# Side-chain replacements in a minibinder against a DUF3617 protein

Target, a DUF3617 domain-containing protein from Sphingomonadaceae: MHPATLIAIPAASLLLASAAAPPRAGQWISTATIVDVSAPGMPAGAVAMMKGKPRSHSYCLTQKQVEEAPEEMFRQTEGQCQYKKFDMAGGKLDSVAVCTGGMGKMDMTMTGTYDATSYQSHNVMRFSGPQGSMTMTAHVTGKRTGNC

Starting binder, 74 residues: SKFKKKFLKFLKSNNILDFLREVYKALKEYRSDIASSVSSGSSSSSALDIAFGVAMLTAIEALEELIEEAEDDD

Structure prediction before any mutation:
Amino acid sequence: MHPATLIAIPAASLLLASAAAPPRAGQWISTATIVDVSAPGMPAGAVAMMKGKPRSHSYCLTQKQVEEAPEEMFRQTEGQCQYKKFDMAGGKLDSVAVCTGGMGKMDMTMTGTYDATSYQSHNVMRFSGPQGSMTMTAHVTGKRTGNC
Amino acid sequence: SKFKKKFLKFLKSNNILDFLREVYKALKEYRSDIASSVSSGSSSSSALDIAFGVAMLTAIEALEELIEEAEDDD
Repeated sequence: MHPATLIAIPAASLLLASAAAPPRAGQWISTATIVDVSAPGMPAGAVAMMKGKPRSHSYCLTQKQVEEAPEEMFRQTEGQCQYKKFDMAGGKLDSVAVCTGGMGKMDMTMTGTYDATSYQSHNVMRFSGPQGSMTMTAHVTGKRTGNC
Repeated sequence: SKFKKKFLKFLKSNNILDFLREVYKALKEYRSDIASSVSSGSSSSSALDIAFGVAMLTAIEALEELIEEAEDDD
């Protein structure tokens, strides 16, 4: 007697186990805006002049770049810059990088979301140096527009 | 207009402009090291590392425009 055990593996469960795809290779346009600037003694007018202007950059994302580990970005800095955290899973990105050199310390954080054809992020850049500190926050969006 | 001009003169006559130049130089140094790594062809950034680079480039451009405007306000 064969036990008629129906192992129903729902196809939806297998599809839900798939991670969100990383951004695909191709032509991209990214648009970034400074949304906040904070520094001791900075006049409100200087802050206002830095904020709010969207700036766009177009680039070709190659398949090699899609496949590279994130640590490759900082390899040539000879240890001046390091990721302290880089989590990319389920369409969410959360990372922390620190640079330390003769110019001062830069703490950088990035949080955001992505799929195969788009991303958005909030990037915080904190500089600490001999004359004081400054924090700049940017909002970044990216969209794939086609092939290169 | 004259509020902007008076404000830019204030910025120029204080240590704030020197501090902005310091931040600008630091950002360019770290961004240049990353760009040099990519252009050498020995490594490349991941797709999401490019968002870091774009944010840094945007901050560099915003600082450069402010510094240049303060320097050219004569």

The site was a methionine-rich face of the target's β-strands, bordered by loops and short helices. The binder's third helix lay along the strands, its second reached target M106, F127 and M134, and its first met target P43, A46 and M49. All structures and binding outcomes were computed, and none was tested experimentally. Each mutant was made from the reference, the best design so far, and its replacements were kept only if it outranked that design.

## V54→Y

Binder V54, in the third helix, rested on target S30 and V140. With V54→Y in place, predicted binding was about the same as for the reference. The tyrosine touched target S30, H57 and Y59, apparently finding room without adding any benefit.

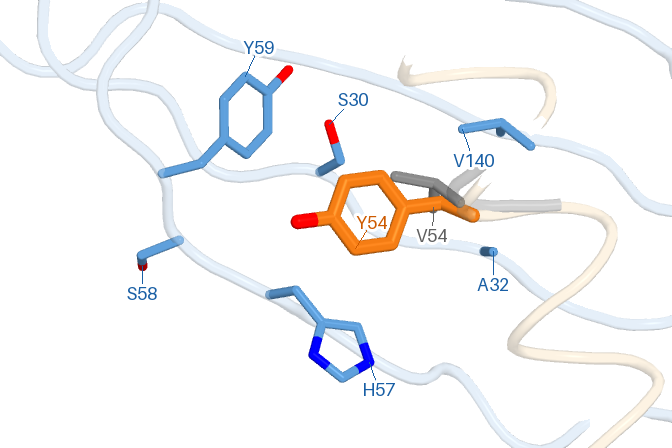
V54→Y near target S30, H57, Y59 and V140, with the old side chain gray, the new one orange and target residues blue. In every panel, a dashed line is a polar contact in that particular model; some don't hold up in repeat predictions, and the text doesn't count them.

## S44→Q

Binder S44, in a loop, only grazed target E68 and E72. S44→Q probably made no difference to modelled binding. The glutamine merely brushed target E68 and M73, so its extra length seemed to find no firm partner.

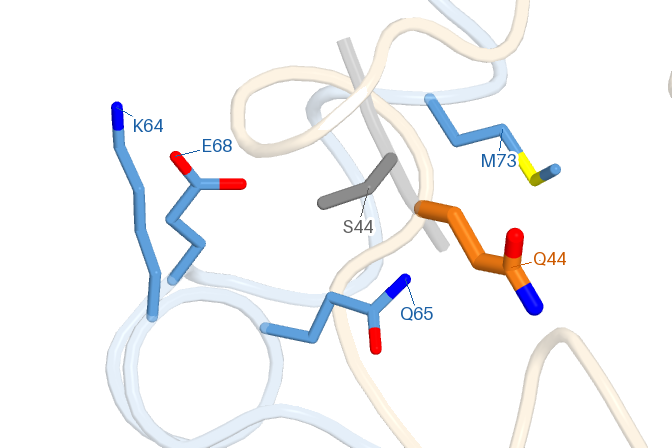
S44→Q beside target Q65, E68 and M73.

## I16→V and L20→D

In the second helix, binder I16 contacted target M42 and P43, and L20 contacted target M42 and M134. This mutant was predicted to bind more weakly than the reference. The binder shifted, leaving V16 and D20 scarcely in contact. A shorter side chain and a new charge may both have suited this nonpolar patch poorly.

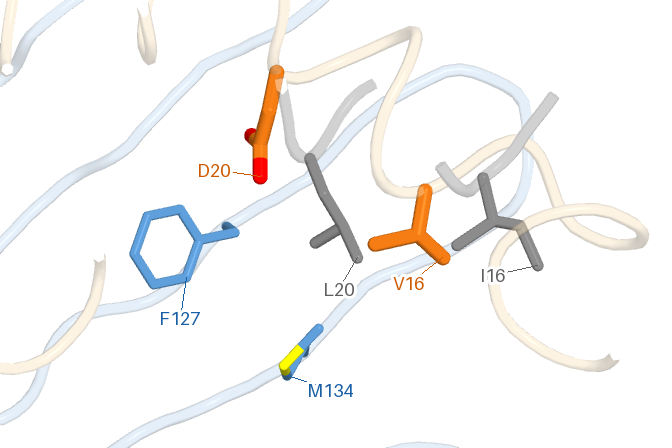
I16→V and L20→D near target F127 and M134, with the old binder laid onto the new pose.

## S37→Y

Binder S37, in the second helix, lay just within reach of target Q76. With S37→Y in place, computed binding was weaker than for the reference. The tyrosine settled against target M73, but binder Y30 lost its contact with target M106 and its hydrogen bond to the target G104 backbone. Accommodating the ring may have cost more than it gained.

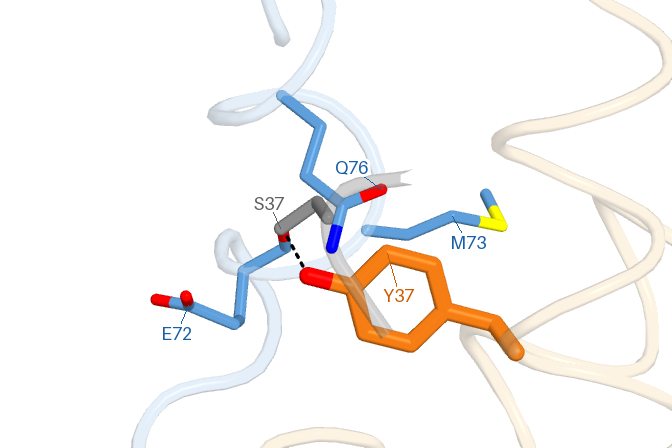
S37→Y near target E72, M73 and Q76, with the old binder laid onto the new pose.

## K25→R, L48→Y and L66→E

Binder K25 touched target M103, L48 touched target M88 and L93, and L66 touched target A46, M49 and M50. Together, the replacements probably impaired binding in the model. R25 found no stable partner, Y48 met target P23, F86 and M88, and E66 retained only target M50. Placing a carboxylate among methionines was a plausible cause, though it was not tested alone.

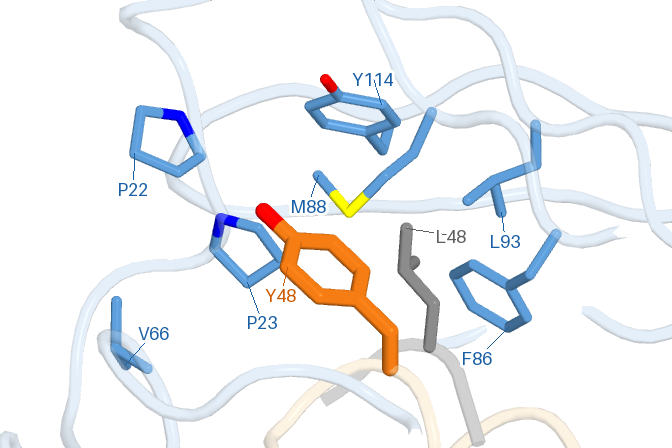
L48→Y among target P23, F86, M88 and L93.

## E22→D, F52→W and L63→K

Binder E22 lay against target F127 and Q131, F52 sat among target M73, Y83, A97, M108 and M110, and L63 met target M50 and M136. This mutant was predicted to bind far more weakly than the reference. It could not be placed reliably, so its contacts were unknown. Crowding by tryptophan or burial of the lysine charge could have contributed.

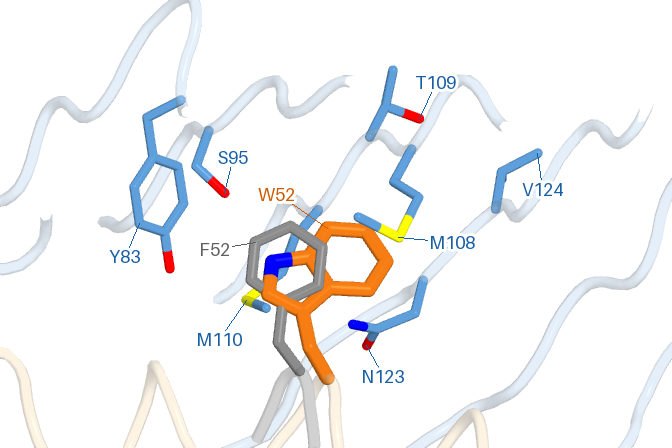
F52→W near target Y83, M108 and M110.

## E22→I, F52→E and E65→Y

Binder E22 adjoined target F127 and Q131, F52 occupied its nonpolar pocket, and E65 formed salt bridges with target K53 and R55. With these replacements in place, predicted binding was weaker than for the reference. The binder moved, and I22 and Y65 made only glancing contacts. E52 hydrogen-bonded to target Y83 and S95, which perhaps could not offset the lost aromatic ring and salt bridges.

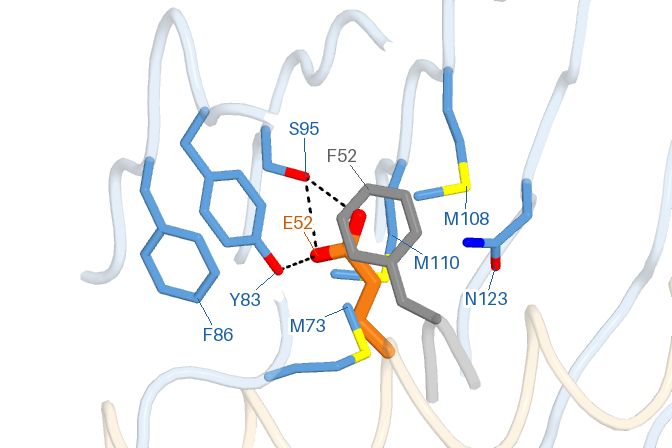
F52→E near target Y83, S95, M108 and M110.

## K25→F

Binder K25, in the second helix, leaned on target M103. K25→F probably left modelled binding unchanged. The phenylalanine touched the same methionine and nothing more, suggesting that this position was peripheral.

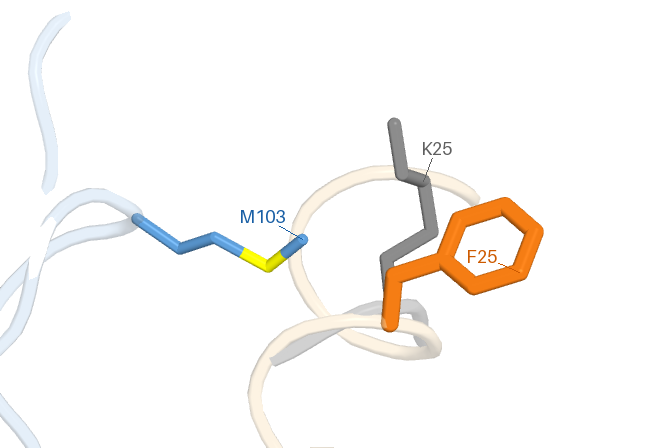
K25→F beside target M103.

## F19→N, S44→D and A59→K

Binder F19 covered target F127 and Q131 through M134, S44 skimmed target E68 and E72, and A59 faced target M125 and M136. This mutant was expected to bind far more weakly than the reference. No dependable binding arrangement emerged. A long, charged lysine where alanine had fitted against methionines was a likely problem, although lost packing at 19 or charge repulsion at 44 may also have mattered.

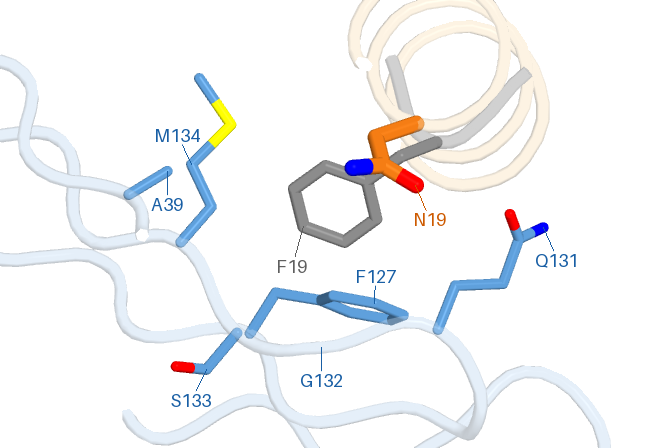
F19→N near target F127, Q131 and M134, with the mutant laid onto the earlier design's pose.

## V23→G and E65→L

Binder V23 sat against target F127 and M134, while E65 paired with target K53 and R55. With both replacements in place, computed binding was weaker than for the reference. G23 hardly reached target F127, and L65 had no lasting contact. The loss could have come from either site, or from glycine loosening the helix.

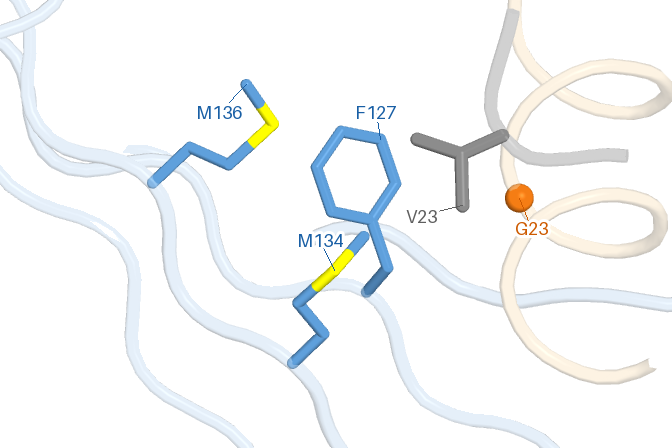
V23→G near target F127, M134 and M136.

## F19→L and I50→H

Binder F19 spanned target F127 and Q131 through M134, and I50 rested on target Y59. The pair probably improved modelled binding, and this mutant became the reference. L19 kept target Q131 and G132, H50 stayed on target Y59, and binder E22 gained a hydrogen bond to the target Q131 backbone. The smaller leucine may have let this loop settle closer, but the two replacements were not separated.

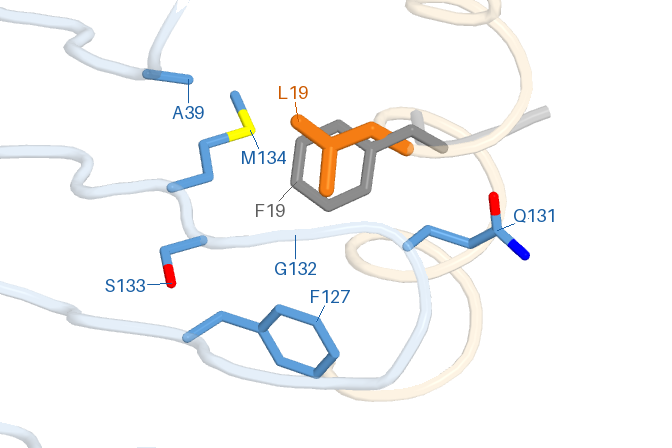
F19→L near target F127, Q131, G132 and M134.

## A26→L

Binder A26, in the second helix, touched target F127. The A26→L mutant was predicted to bind more strongly than the reference and took its place. Leucine reached target G102 and G104, while binder L27 moved from target M106 onto F127. Glycines leave the backbone exposed, which probably gave the longer side chain a surface to pack against.

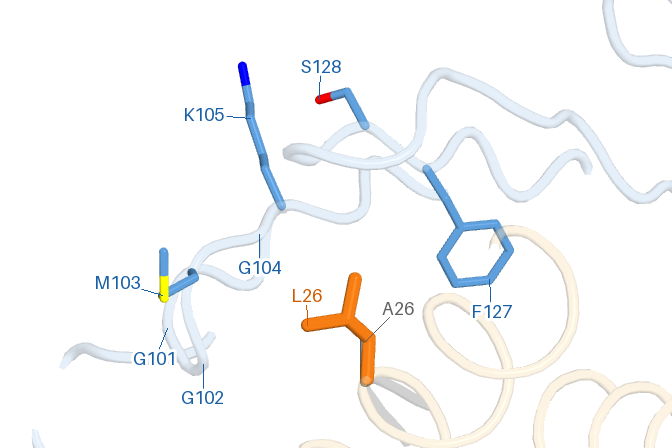
A26→L near target G102, G104 and F127.

## E22→S

Binder E22 now contacted target G129 and Q131 and hydrogen-bonded to the latter's backbone. With E22→S in place, predicted binding was weaker than for the reference. Serine touched target M103, F127 and Q131 without that bond, and binder L26 slipped off target G102 and G104. Glutamate's reach and charge seemed to matter, consistent with the earlier aspartate and isoleucine mutants, although those carried other replacements.

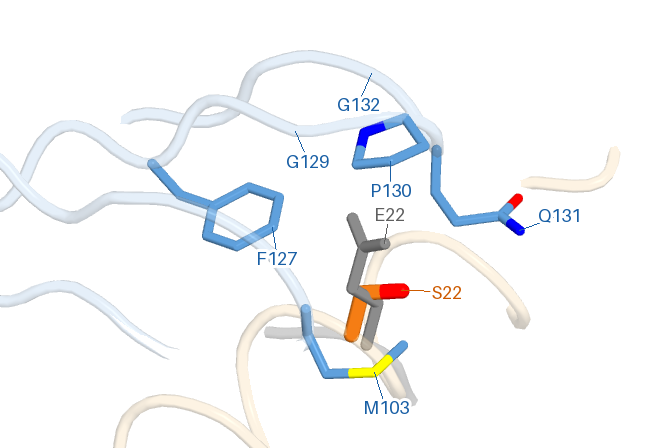
E22→S near target M103, F127, G129 and Q131.

## E61→D

Binder E61, in the third helix, lay against target R55 and formed a salt bridge with it. E61→D probably impaired binding in the model. Aspartate preserved both interactions, so the local contacts did not explain the result. Its shorter reach or lower helix propensity may have been responsible.

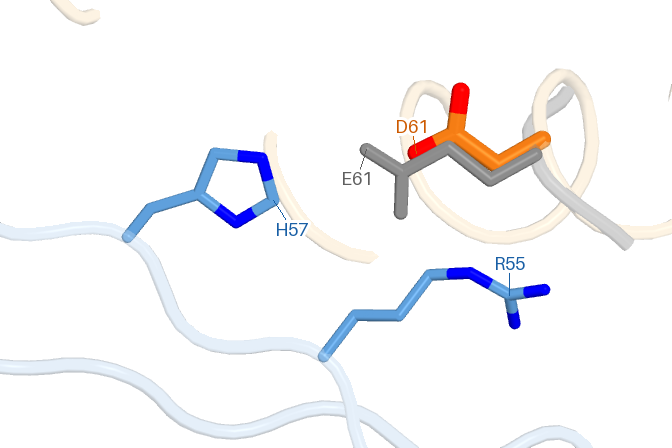
E61→D beside target R55 and H57.

## I34→V, A51→N and E69→Y

Binder I34 contacted target M73, F74 and C81, A51 contacted target Y119, and E69 contacted target M49. This mutant was predicted to bind more strongly than the reference and was carried forward. V34 retained only target C81, Y69 stayed on target M49, and N51 kept target Y119 while hydrogen-bonding to target S121 and N123. Matching those polar residues with an amide was a plausible source of the gain, though no mutant isolated it.

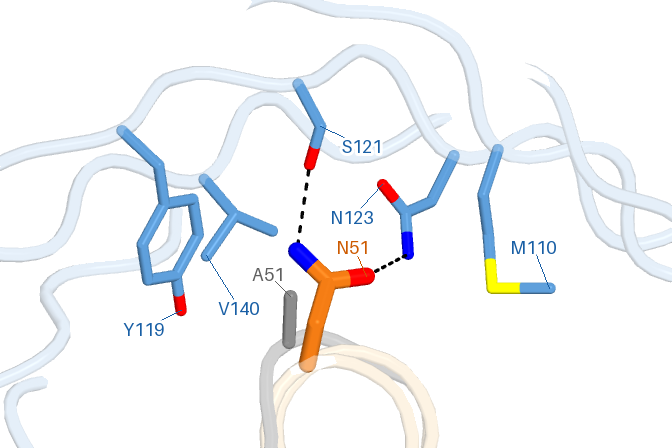
A51→N near target Y119, S121 and N123.

## V54→A

Binder V54 at this stage rested on target S30 alone. With V54→A in place, computed binding was about the same as for the reference, which kept its valine. Alanine only brushed target S30, A32 and V140. Since tyrosine had also been neutral, side-chain size appeared to matter little here.

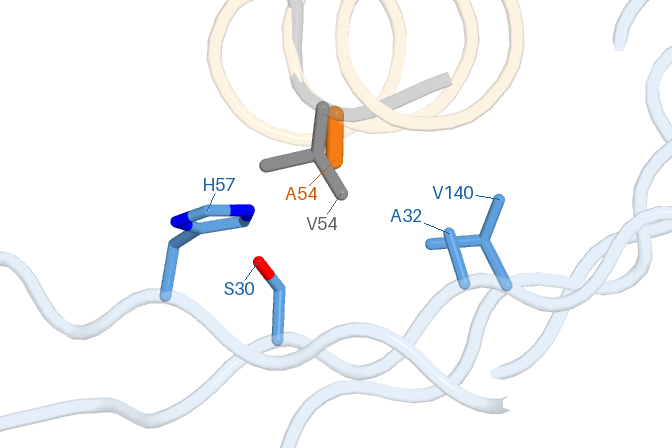
V54→A near target S30, A32 and V140.

## The resulting design and the target's preferences

The best design carried F19→L, A26→L, I34→V, I50→H, A51→N and E69→Y. It was predicted to bind far better than the starting binder, and its interface was modelled with confidence.

Final binder: SKFKKKFLKFLKSNNILDLLREVYKLLKEYRSDVASSVSSGSSSSSALDHNFGVAMLTAIEALEELIEYAEDDD

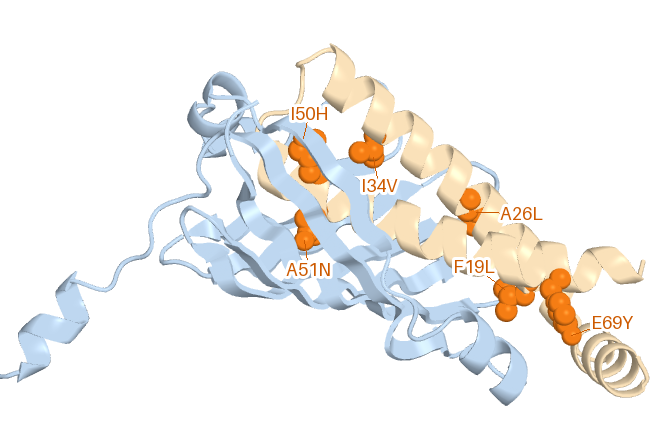
The final complex, with the target pale blue, the binder pale orange and side chains that differ from the start as orange spheres.

The predictions favored a nonpolar core against the target's methionines, with phenylalanine at binder position 52, a small residue at 59, and aliphatic side chains at 16, 20, 23, 63 and 66. Most of this evidence came from combined replacements. Leucine at binder 26, against the target's glycine-rich loop, was the only individually demonstrated gain in predicted binding. Binder Y30 bonded to the same loop, while L19, V34, H50 and Y69 belonged to favored combinations.

Among polar binder residues, the models favored glutamate at 22 for the target Q131 backbone and at 61 for target R55. Less directly, they supported glutamate at 65 for target K53 and R55, and asparagine at 51 for target S121 and N123. Binder positions 25, 44 and 54 tolerated the single replacements tried. The predictions argued against charges in the nonpolar core, shortening E22 or E61, and a bulky ring at binder 37.